# Designing a minibinder against an Algoriphagus acetyltransferase

Exposed hydrophobic side chains offer a binder plenty to bury but little sense of direction, while charges and backbone groups demand precisely placed partners. This site on a GNAT family acetyltransferase from Algoriphagus presented both: a leucine-rich N-terminal helix, and strands and loops mixing nonpolar residues with charged ones. The starting design was a 68-residue minibinder with four helices.

Target sequence: MGLLNKLKPFPVDLLLYSCTRNSALSDALNKDFPYQIDFSEADSQFIIKEKGNLIHRSKLFTSSLLLKNFGYKQPYIAIGDCFTDDNYRGQGIYPNVLHHILKKFVSTHDVYMLVAPTNTPSIKGMEKAGLIPLARLRCLKIGPIYLNKNTVKID

Starting binder: SLLPVIFRLREFFEKEGEPAEEKTASLFENGEYGAGREYFRENGFTQDEIDLADIIMRRVVNEAMLLR

Modelled complex:
Amino acid sequence: MGLLNKLKPFPVDLLLYSCTRNSALSDALNKDFPYQIDFSEADSQFIIKEKGNLIHRSKLFTSSLLLKNFGYKQPYIAIGDCFTDDNYRGQGIYPNVLHHILKKFVSTHDVYMLVAPTNTPSIKGMEKAGLIPLARLRCLKIGPIYLNKNTVKID
Amino acid sequence: SLLPVIFRLREFFEKEGEPAEEKTASLFENGEYGAGREYFRENGFTQDEIDLADIIMRRVVNEAMLLR
């Protein structure tokens, strides 16, 4: 993971999903979710462990240069860098953890997630949790510089 | 504009290689910004270049990836 690579031009093409502050949350998810969701303050992440093994992680971000450069204002949180163990997929872990995070923050914050348009499994889980597509964001990123920004809002 | 200094940094890292990348990353990840600025000065960066390189490195090293 070299600094040289981070300074090269990188095309960004992402979907922005959101849950607007004070939105009503659906009860469609399984209320009998069998896993304990914990928050690790040291790593700013929600985790699930099973027999000492990490089976899920979702990181919490209180700021983002990308969101700032596209003009999104505080107060918000963003969720990202998500991981679910392959052996535990298909049990609704991802949407349930996202929903848990929404319940904790939506009364006081907008909640955002960025996802590649081709990442259909993640998008399905995000929508199940209550996130709605807001916009498609494109730019050319060179280090900390965001050039040729384009936003297409999604109804 | 940060862009000319971004190219100056790329040229520097391309010429000096992985040791320069590793040293720079370590200094800025650990918050040793004074040492990082001095490292650039020792390698021929002008004061104006150092001021902007400092900003660039702090943002690049600390930028979190928000992708799913």
């Amino acid at each position: 993971m070299g600094l040289l690579n981070k300074l090269k031009p990188f095309p960004v093409d992402l979907l922005l999903y959101s849950c607007t502050r004070n939105s009503a949350l659906s009860d469609a998810l399984n209320k009998d979710f069998p896993y304990q969701i914990d928050f690790s303050e040291a790593d700013s992440q929600f985790i699930i462990k099973e027999k000492g093994n990490l089976i899920h992680r979702s990181k919490l971000f209180t700021s983002s240069l990308l969101l700032k450069n596209f003009g999104y204002k505080q107060p918000y949180i963003a969720i990202g860098d998500c991981f679910t163990d392959d052996n535990y997929r298909g049990q609704g872990i991802y949407p349930n953890v996202l929903h848990h995070i929404l319940k904790k923050f939506v009364s006081t914050h907008d909640v955002y997630m960025l996802v590649a348009p081709t990442n259909t499994p993640s998008i399905k889980g995000m929508e199940k949790a209550g996130l709605i597509p807001l916009a498609r964001l494109r730019c050319l990123k060179i280090g900390p510089i965001y050039l040729n920004k384009n936003t297409v809002k999604i109804d | 504009s940060l862009l000319p200094v971004i190219f100056r940094l790329r040229e520097f890292f391309e010429k000096e290689g992985e040791p320069a990348e590793e040293k720079t990353a370590s200094l800025f990840e650990n918050g040793e910004y004074g040492a990082g600025r001095e490292y650039f000065r020792e390698n021929g960066f002008t004061q104006d270049e150092i001021d902007l390189a400092d900003i660039i490195m702090r943002r690049v090293v600390n930028e979190a990836m928000l992708l799913r």

All structures were predicted, and every effect on binding was judged from a model's assessment of the interface, not from an experiment. Each trial made replacements in the reference, meaning the best design up to that point, and was compared with it.

## The C-terminus and helix 4

Trial 1 made the replacement R68S. The binder's terminal Arg68 had lain against target Cys82, Tyr94 and Ser122 and hydrogen-bonded to the Cys82 backbone, close to the like charge of target Arg89. The modelled interface improved, and this design became the reference. Ser68 hydrogen-bonded to target Ser122 and the Leu114 backbone, so the small polar residue probably both fitted the spot and relieved repulsion.

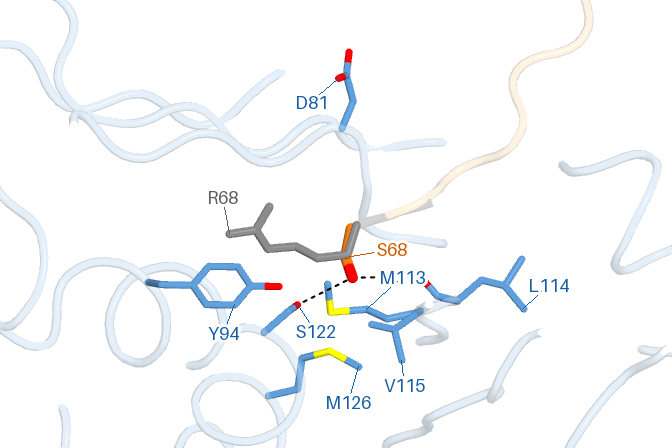
R68S near target Leu114 and Ser122, with the old side chain gray, the new one orange and target residues blue. Dashes in these pictures mark polar contacts in a single prediction; some don't hold up in repeat predictions, and the text doesn't count them.

Trial 2 introduced R10E/E63W. Binder Arg10 had rested on target Leu4 and Leu7, while Glu63 touched target Leu65, formed a salt bridge with Lys141 and hydrogen-bonded to Tyr146. The predicted effect was strongly negative, and the binder could not be placed reliably. Reversing one charge and losing a salt bridge were both plausible causes.

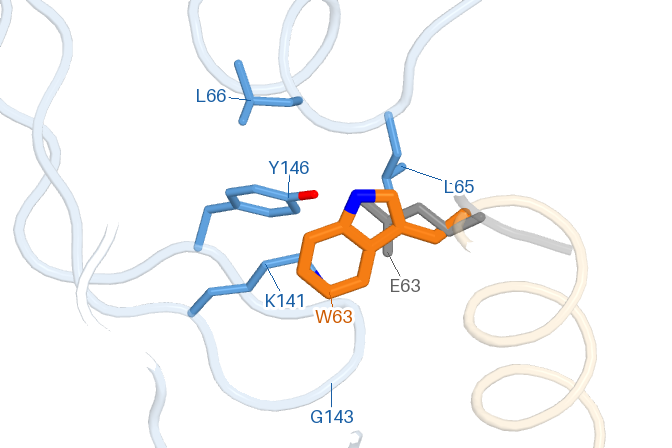
E63W overlaid on the reference pose, near target Lys141 and Tyr146.

In trial 3, R59W/N62Q altered binder Arg59, which touched target Pro144, and Asn62, which had no consistent partner. Computed binding went down sharply. Trp59 reached target Leu65 and Pro144, and Gln62 grazed Phe61 and Ser63, but binder Leu3 lost target Ile142 and binder Val60 lost Pro144. The new side chains may have unsettled existing packing.

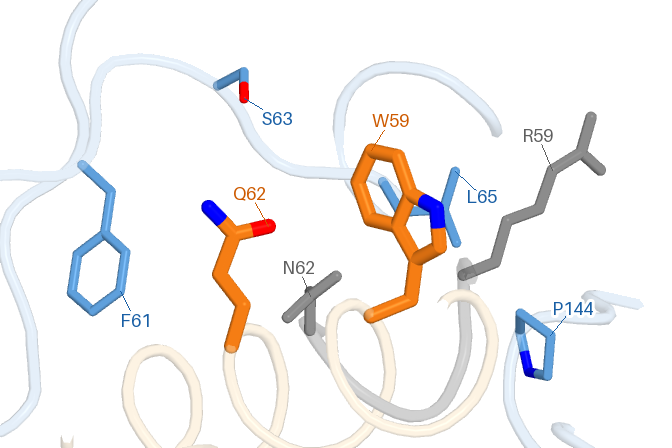
R59W/N62Q with target Phe61, Ser63, Leu65 and Pro144.

Trial 4 combined G34D/R59W/S68R. Binder Gly34 lay off the interface, Arg59 met target Pro144, and Ser68 bonded to target Leu114 and Ser122. The variant was a poorer predicted binder. Asp34 found no partner, Trp59 covered target Leu65 and Pro144, and Arg68 returned to the vicinity of target Arg89. Renewed repulsion may have contributed, as may binder Val60's separation from target Gly143 and Pro144.

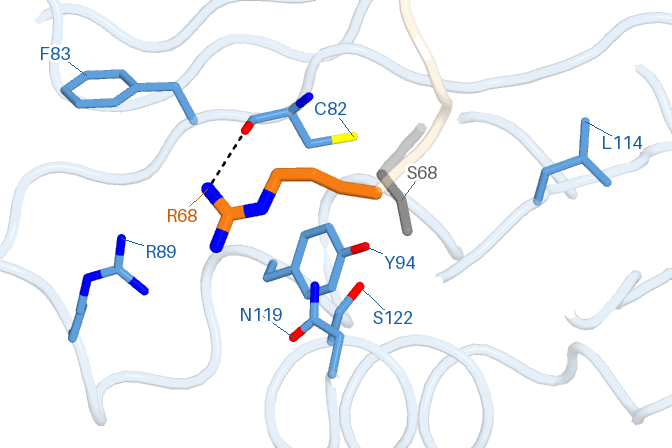
S68R near target Cys82, Arg89 and Leu114.

## Nonpolar contacts along helices 1, 2 and 4

Trial 5 tested L2I/L9V/R59V. Binder Leu2 had touched target Ile145, Leu9 had brushed target Leu7, and Arg59 had met target Pro144. The combination was computed to be highly unfavorable, with no dependable binding arrangement. All the incoming residues were beta-branched, which tends to suit helices poorly, but that explanation remained a guess.

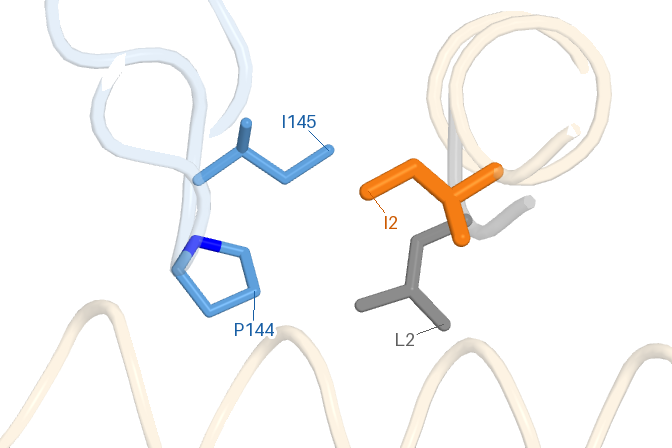
L2I overlaid on the reference pose, beside target Pro144 and Ile145.

E14D/L66V, in trial 6, shortened binder Glu14, which lay on target Leu4, and binder Leu66, which met target Phe61, Ser64 and Leu114. Computed binding hardly changed, and the reference stayed. Asp14 only skimmed target Leu4, while Val66 kept target Phe61 and reached Ala78. Both positions seemed to tolerate less bulk.

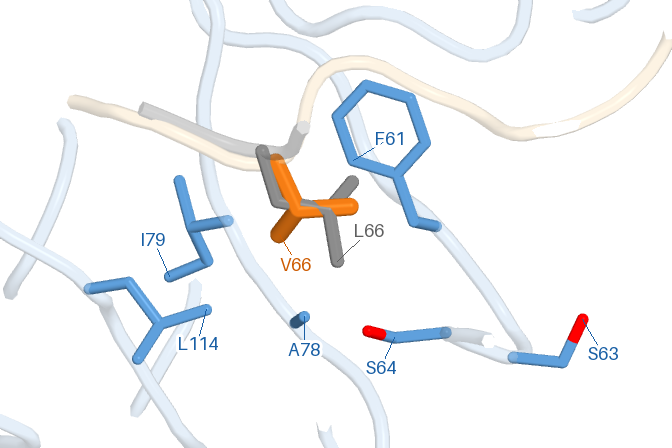
L66V among target Phe61, Ala78 and Leu114.

Trial 7 made E21N/V60E. Binder Glu21 had hydrogen-bonded to the backbone of target Leu3 and Leu4, and Val60 had nestled against target Lys6, Gly143 and Pro144. The modelled interface deteriorated badly. Asn21 bonded only to target Leu3, Glu60 made no lasting contact, and binder Glu63 lost its salt bridge. Glutamate probably suited the start of the target helix better than a shorter, neutral amide, and a charge probably suited valine's snug site poorly.

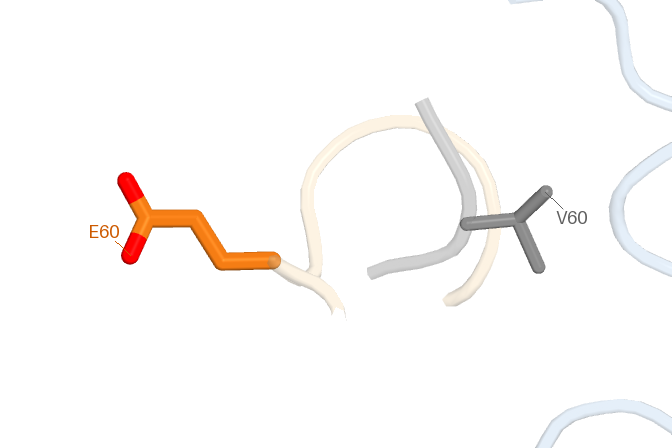
V60E, with the old binder overlaid on the new pose and no target residue near enough to draw.

Trial 8, E63H/L66A, replaced binder Glu63, the partner of target Lys141 and Tyr146, and binder Leu66, the neighbor of target Phe61 and Leu114. The predicted effect was about neutral, leaving the reference in place. His63 touched target Pro144 and Ala66 had no regular partner. The binder shifted, bringing its Leu3 to target Leu147 and its Phe7 to target Pro9, which may have offset the losses.

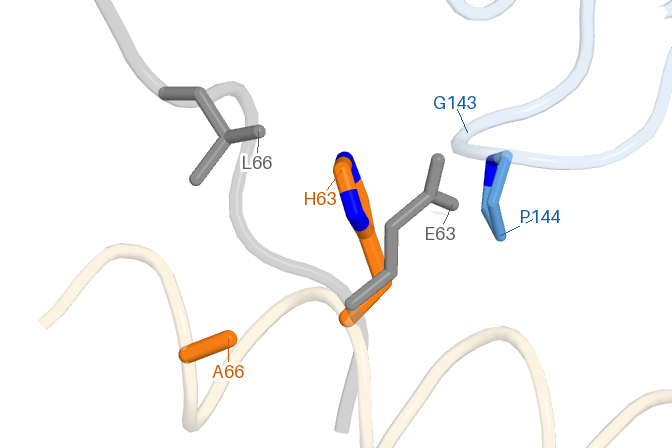
E63H/L66A near target Gly143 and Pro144, with the old binder overlaid on the new pose.

Trial 9 applied R59H/V60I/E63L to the binder face that met target Lys6, Lys141, Gly143, Pro144 and Tyr146. Computed binding fell steeply, and no trustworthy pose emerged. Crowding at position 60 or loss of polar pairing at 63 could have mattered, but the replacements could not be separated.

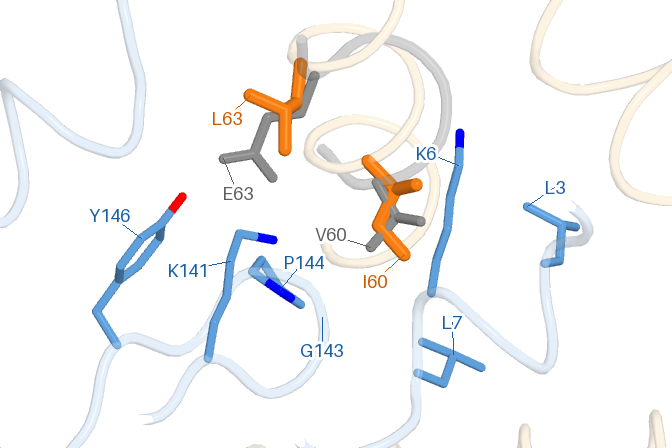
V60I/E63L overlaid on the reference pose, near target Lys6, Lys141 and Pro144.

In trial 10, A25V/L67I changed binder Ala25, which touched target Leu3, and Leu67, which touched target Leu14 and made a backbone hydrogen bond with Asp81. The variant was a comparable predicted binder and was not adopted. Both nonpolar contacts survived, although the backbone bond disappeared. These sites apparently accepted conservative hydrophobic exchanges.

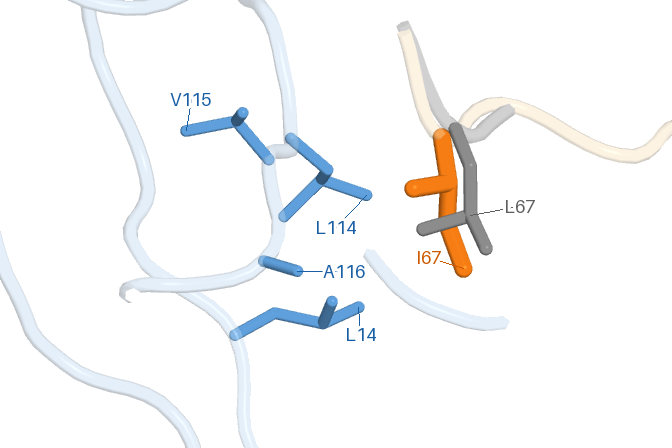
L67I near target Leu14 and Leu114.

## The end of helix 4 and the target's N-terminus

Trial 11 paired N62Q/S68R. Binder Asn62 had been unengaged, and Ser68 had bonded to target Leu114 and Ser122. The pair was computed to be favorable and became the reference. Gln62 lay against target Phe61, and Arg68 now formed a salt bridge with target Asp81. Binder Ala25 and Glu29 gained target Met1, while some helix 1 contacts lapsed.

This design differed from the start only by N62Q, which isolated that replacement's benefit against the starting sequence. The longer amide probably helped the binder settle where arginine met an opposite charge.

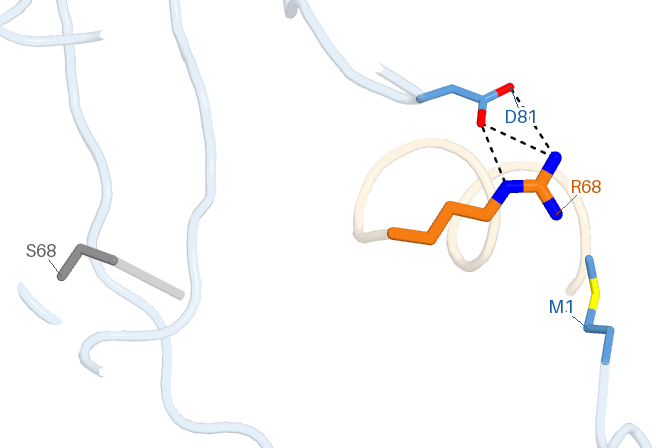
S68R with target Met1 and Asp81, the old binder overlaid on the new pose.

Trial 12 introduced R10Y/V60F/E63Y. Binder Arg10 had touched target Leu4 and Leu7, Val60 had met Lys6 and Gly143, and Glu63 had engaged Leu66, Lys141 and Tyr146. The variant was a far poorer predicted binder, and its placement was uncertain. The aromatic rings may have been too bulky for this closely fitted surface.

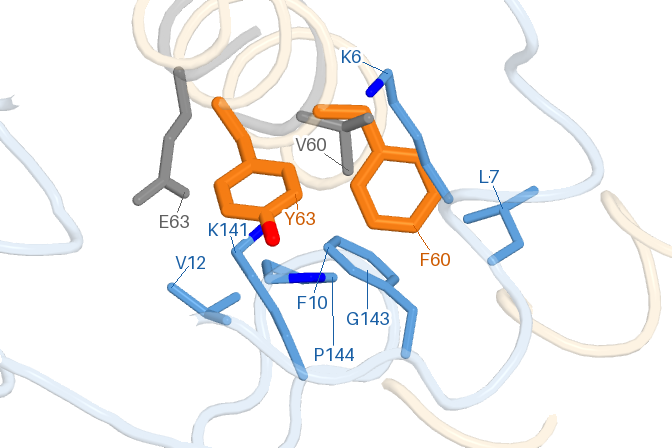
V60F/E63Y overlaid on the reference pose, near target Lys6, Lys141 and Gly143.

Trial 13 tested M65I/R68M. Binder Met65 had lain on target Lys59 and Phe61 with a backbone hydrogen bond to Asp81, which was also binder Arg68's salt-bridge partner. The modelled interface deteriorated greatly. Ile65 disengaged, and Met68 moved among target Cys82, Tyr94, Met113 and Val115. This new packing apparently could not make up for the lost hold around target Asp81.

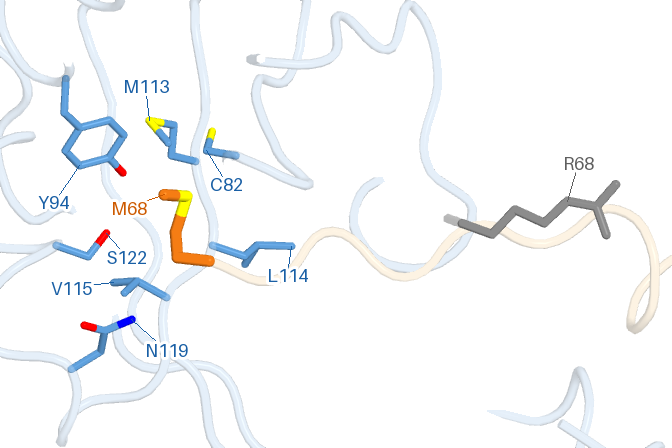
R68M near target Cys82, Tyr94, Met113 and Val115, with the old binder overlaid on the new pose.

E29L, in trial 14, replaced a binder glutamate that touched target Met1. The predicted effect was large and negative. Leu29 still touched that methionine, binder Val61 lost it, and binder Ile6 regained target Ile142. These modest changes did not explain the size of the drop.

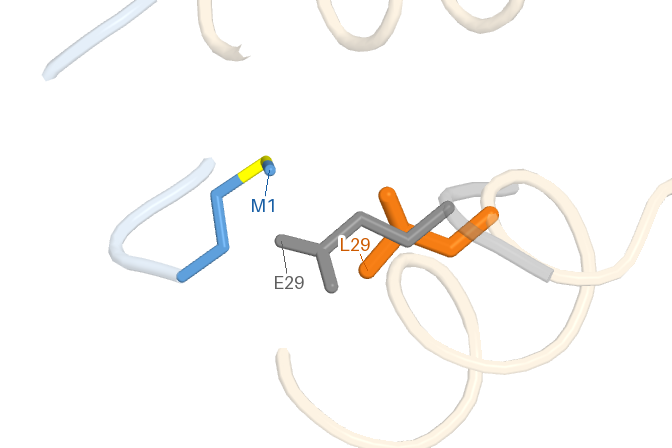
E29L beside target Met1.

Trial 15 made R10Q/M65V, altering binder Arg10 on target Leu4 and Leu7, and binder Met65 by target Lys59, Phe61 and Asp81. Computed binding went down substantially. Gln10 kept both leucines and added a hydrogen bond to the target Leu7 backbone, but Val65 made only glancing contacts. As in trial 13, a beta-branched residue seemed unable to match methionine's reach, although neither trial changed position 65 alone.

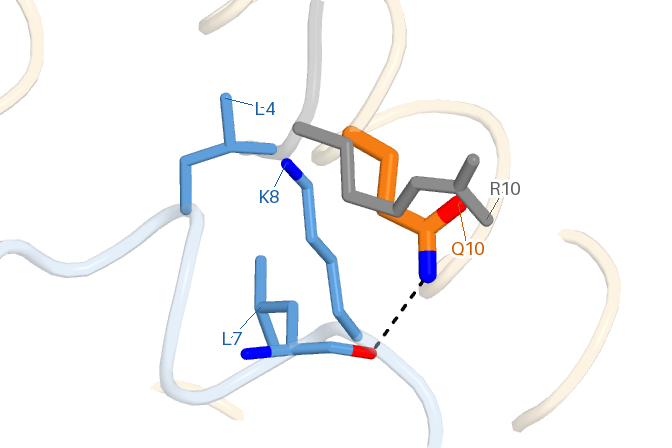
R10Q with target Leu4, Leu7 and Lys8.

## Outer positions and the faces of helices 2 and 4

Trial 16 combined K15R/G34D/R59W. Binder Lys15 and Gly34 had no regular target partners, while Arg59 touched target Leu65 and Pro144. The predicted effect was positive, making this the reference. Arg15 and Asp34 stayed off the interface, Trp59 covered the same nonpolar pair, and binder Glu63 added packing against target Lys141. An indole plausibly suited that patch, but Trp59 had also appeared in trials 3 and 4, so any benefit probably depended on context.

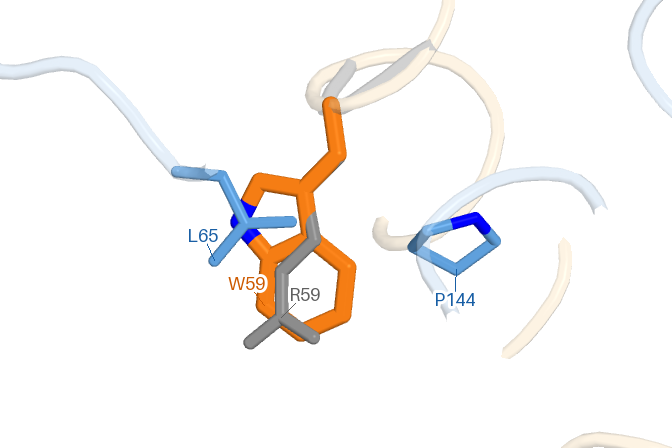
R59W against target Leu65 and Pro144.

In trial 17, E16A/A25F changed binder Glu16, which made no sustained contact, and Ala25, which touched target Met1 and Leu3. Computed binding went up, and both replacements were carried forward. Ala16 remained unengaged. Phe25 lay on target Leu3, which binder Glu21 and Met57 now also packed against. Fuller enclosure of that leucine was a likely reason, though alanine could also have stabilized helix 1.

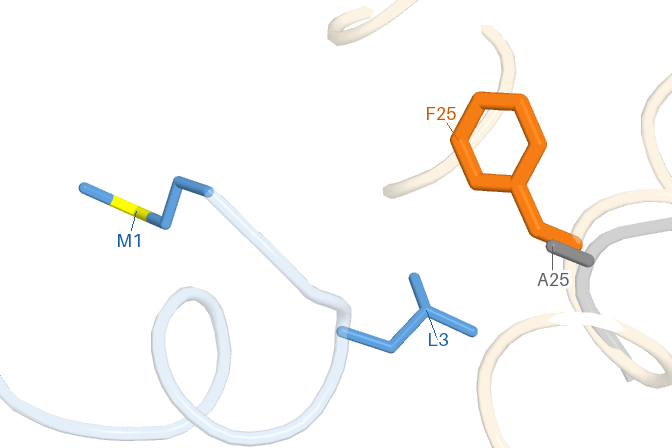
A25F near target Met1 and Leu3.

Trial 18 tested V60G/L67Q. Binder Val60 had met target Lys6 and Gly143, and Leu67 had met target Leu14 and Leu114. The pair was computed to be very unfavorable. The binder adopted a different pose, with Gly60 skimming target Asn69, Ile145 and Leu147, and Gln67 against Phe70 and Lys149. Removing these hydrophobic side chains probably unseated helix 4.

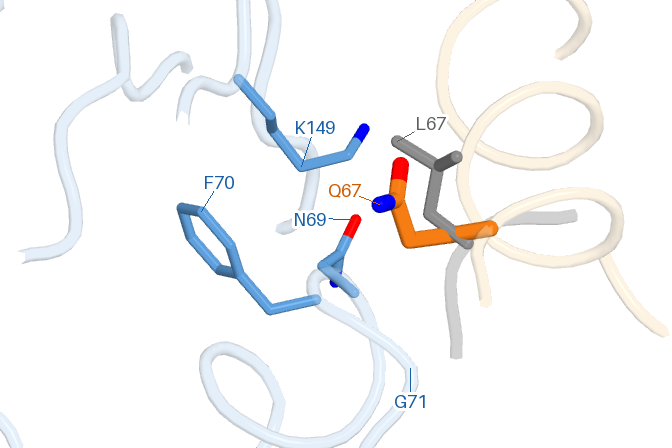
L67Q near target Phe70 and Lys149, with the old binder overlaid on the new pose.

Trial 19 made R68Y. Binder Arg68 had paired with target Asp81, despite lying near target Arg57. The modelled interface deteriorated markedly. Tyr68 only brushed target Leu14, Leu66 and Leu114, and binder Gln62 lost target Phe61. The salt bridge probably supported this pose, even though serine had served well in an earlier one.

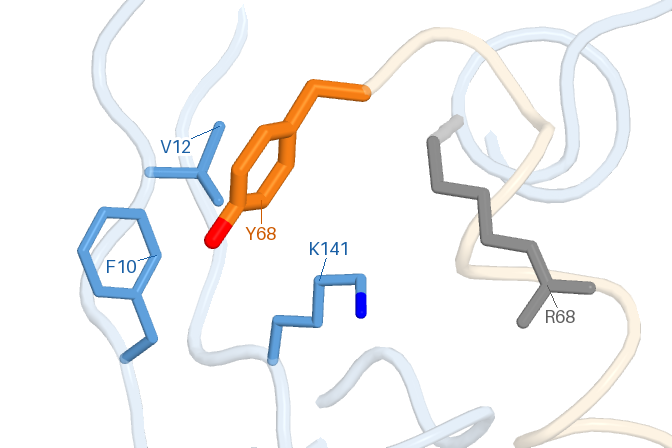
R68Y near target Phe10, Val12 and Lys141, with the old binder overlaid on the new pose.

## What the target wants from a binder

The best design came from trial 17 and carried K15R/E16A/A25F/G34D/R59W/N62Q. It was a much better predicted binder than the start, with a confidently modelled interface.

Final binder: SLLPVIFRLREFFERAGEPAEEKTFSLFENGEYDAGREYFRENGFTQDEIDLADIIMRWVVQEAMLLR

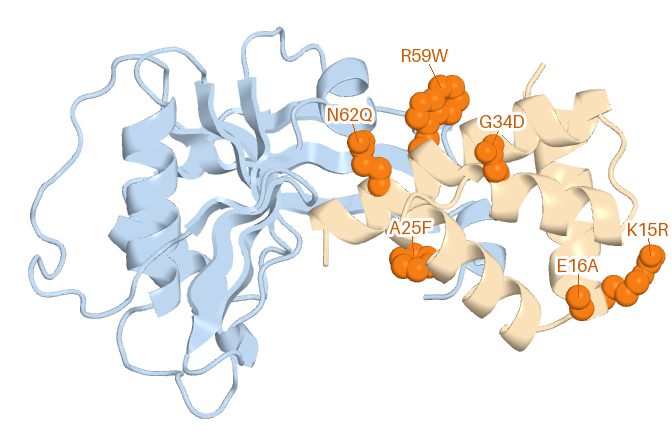
The final complex, with the target pale blue, the binder pale orange and side chains that differ from the start as orange spheres.

The predictions favored nonpolar cover for target Leu3, Leu4 and Leu7, supplied by binder Ile6, Phe13, Phe25, Met57 and the long chain of Arg10, with Glu21 bonding to the target helix's backbone. On binder helix 4, they favored compact valine at 60, glutamine at 62 and flexible methionine at 65 against target Phe61, and a hydrophobic residue at 67. Binder Trp59 and Arg68 suited the final pose, the arginine pairing with target Asp81, but both depended on context. Binder Glu63 complemented target Lys141 and Tyr146, although a shifted pose managed without it, and position 66 tolerated smaller residues.

The predictions disfavored leucine at binder position 29 and tyrosine at 68. Variants that replaced Val60, put beta-branched residues at 65 or put aromatic bulk as large as tyrosine at 63 also fared badly, though always with other replacements present. Added hydrophobicity was most promising where it covered a nonpolar target patch and left the surrounding polar contacts intact.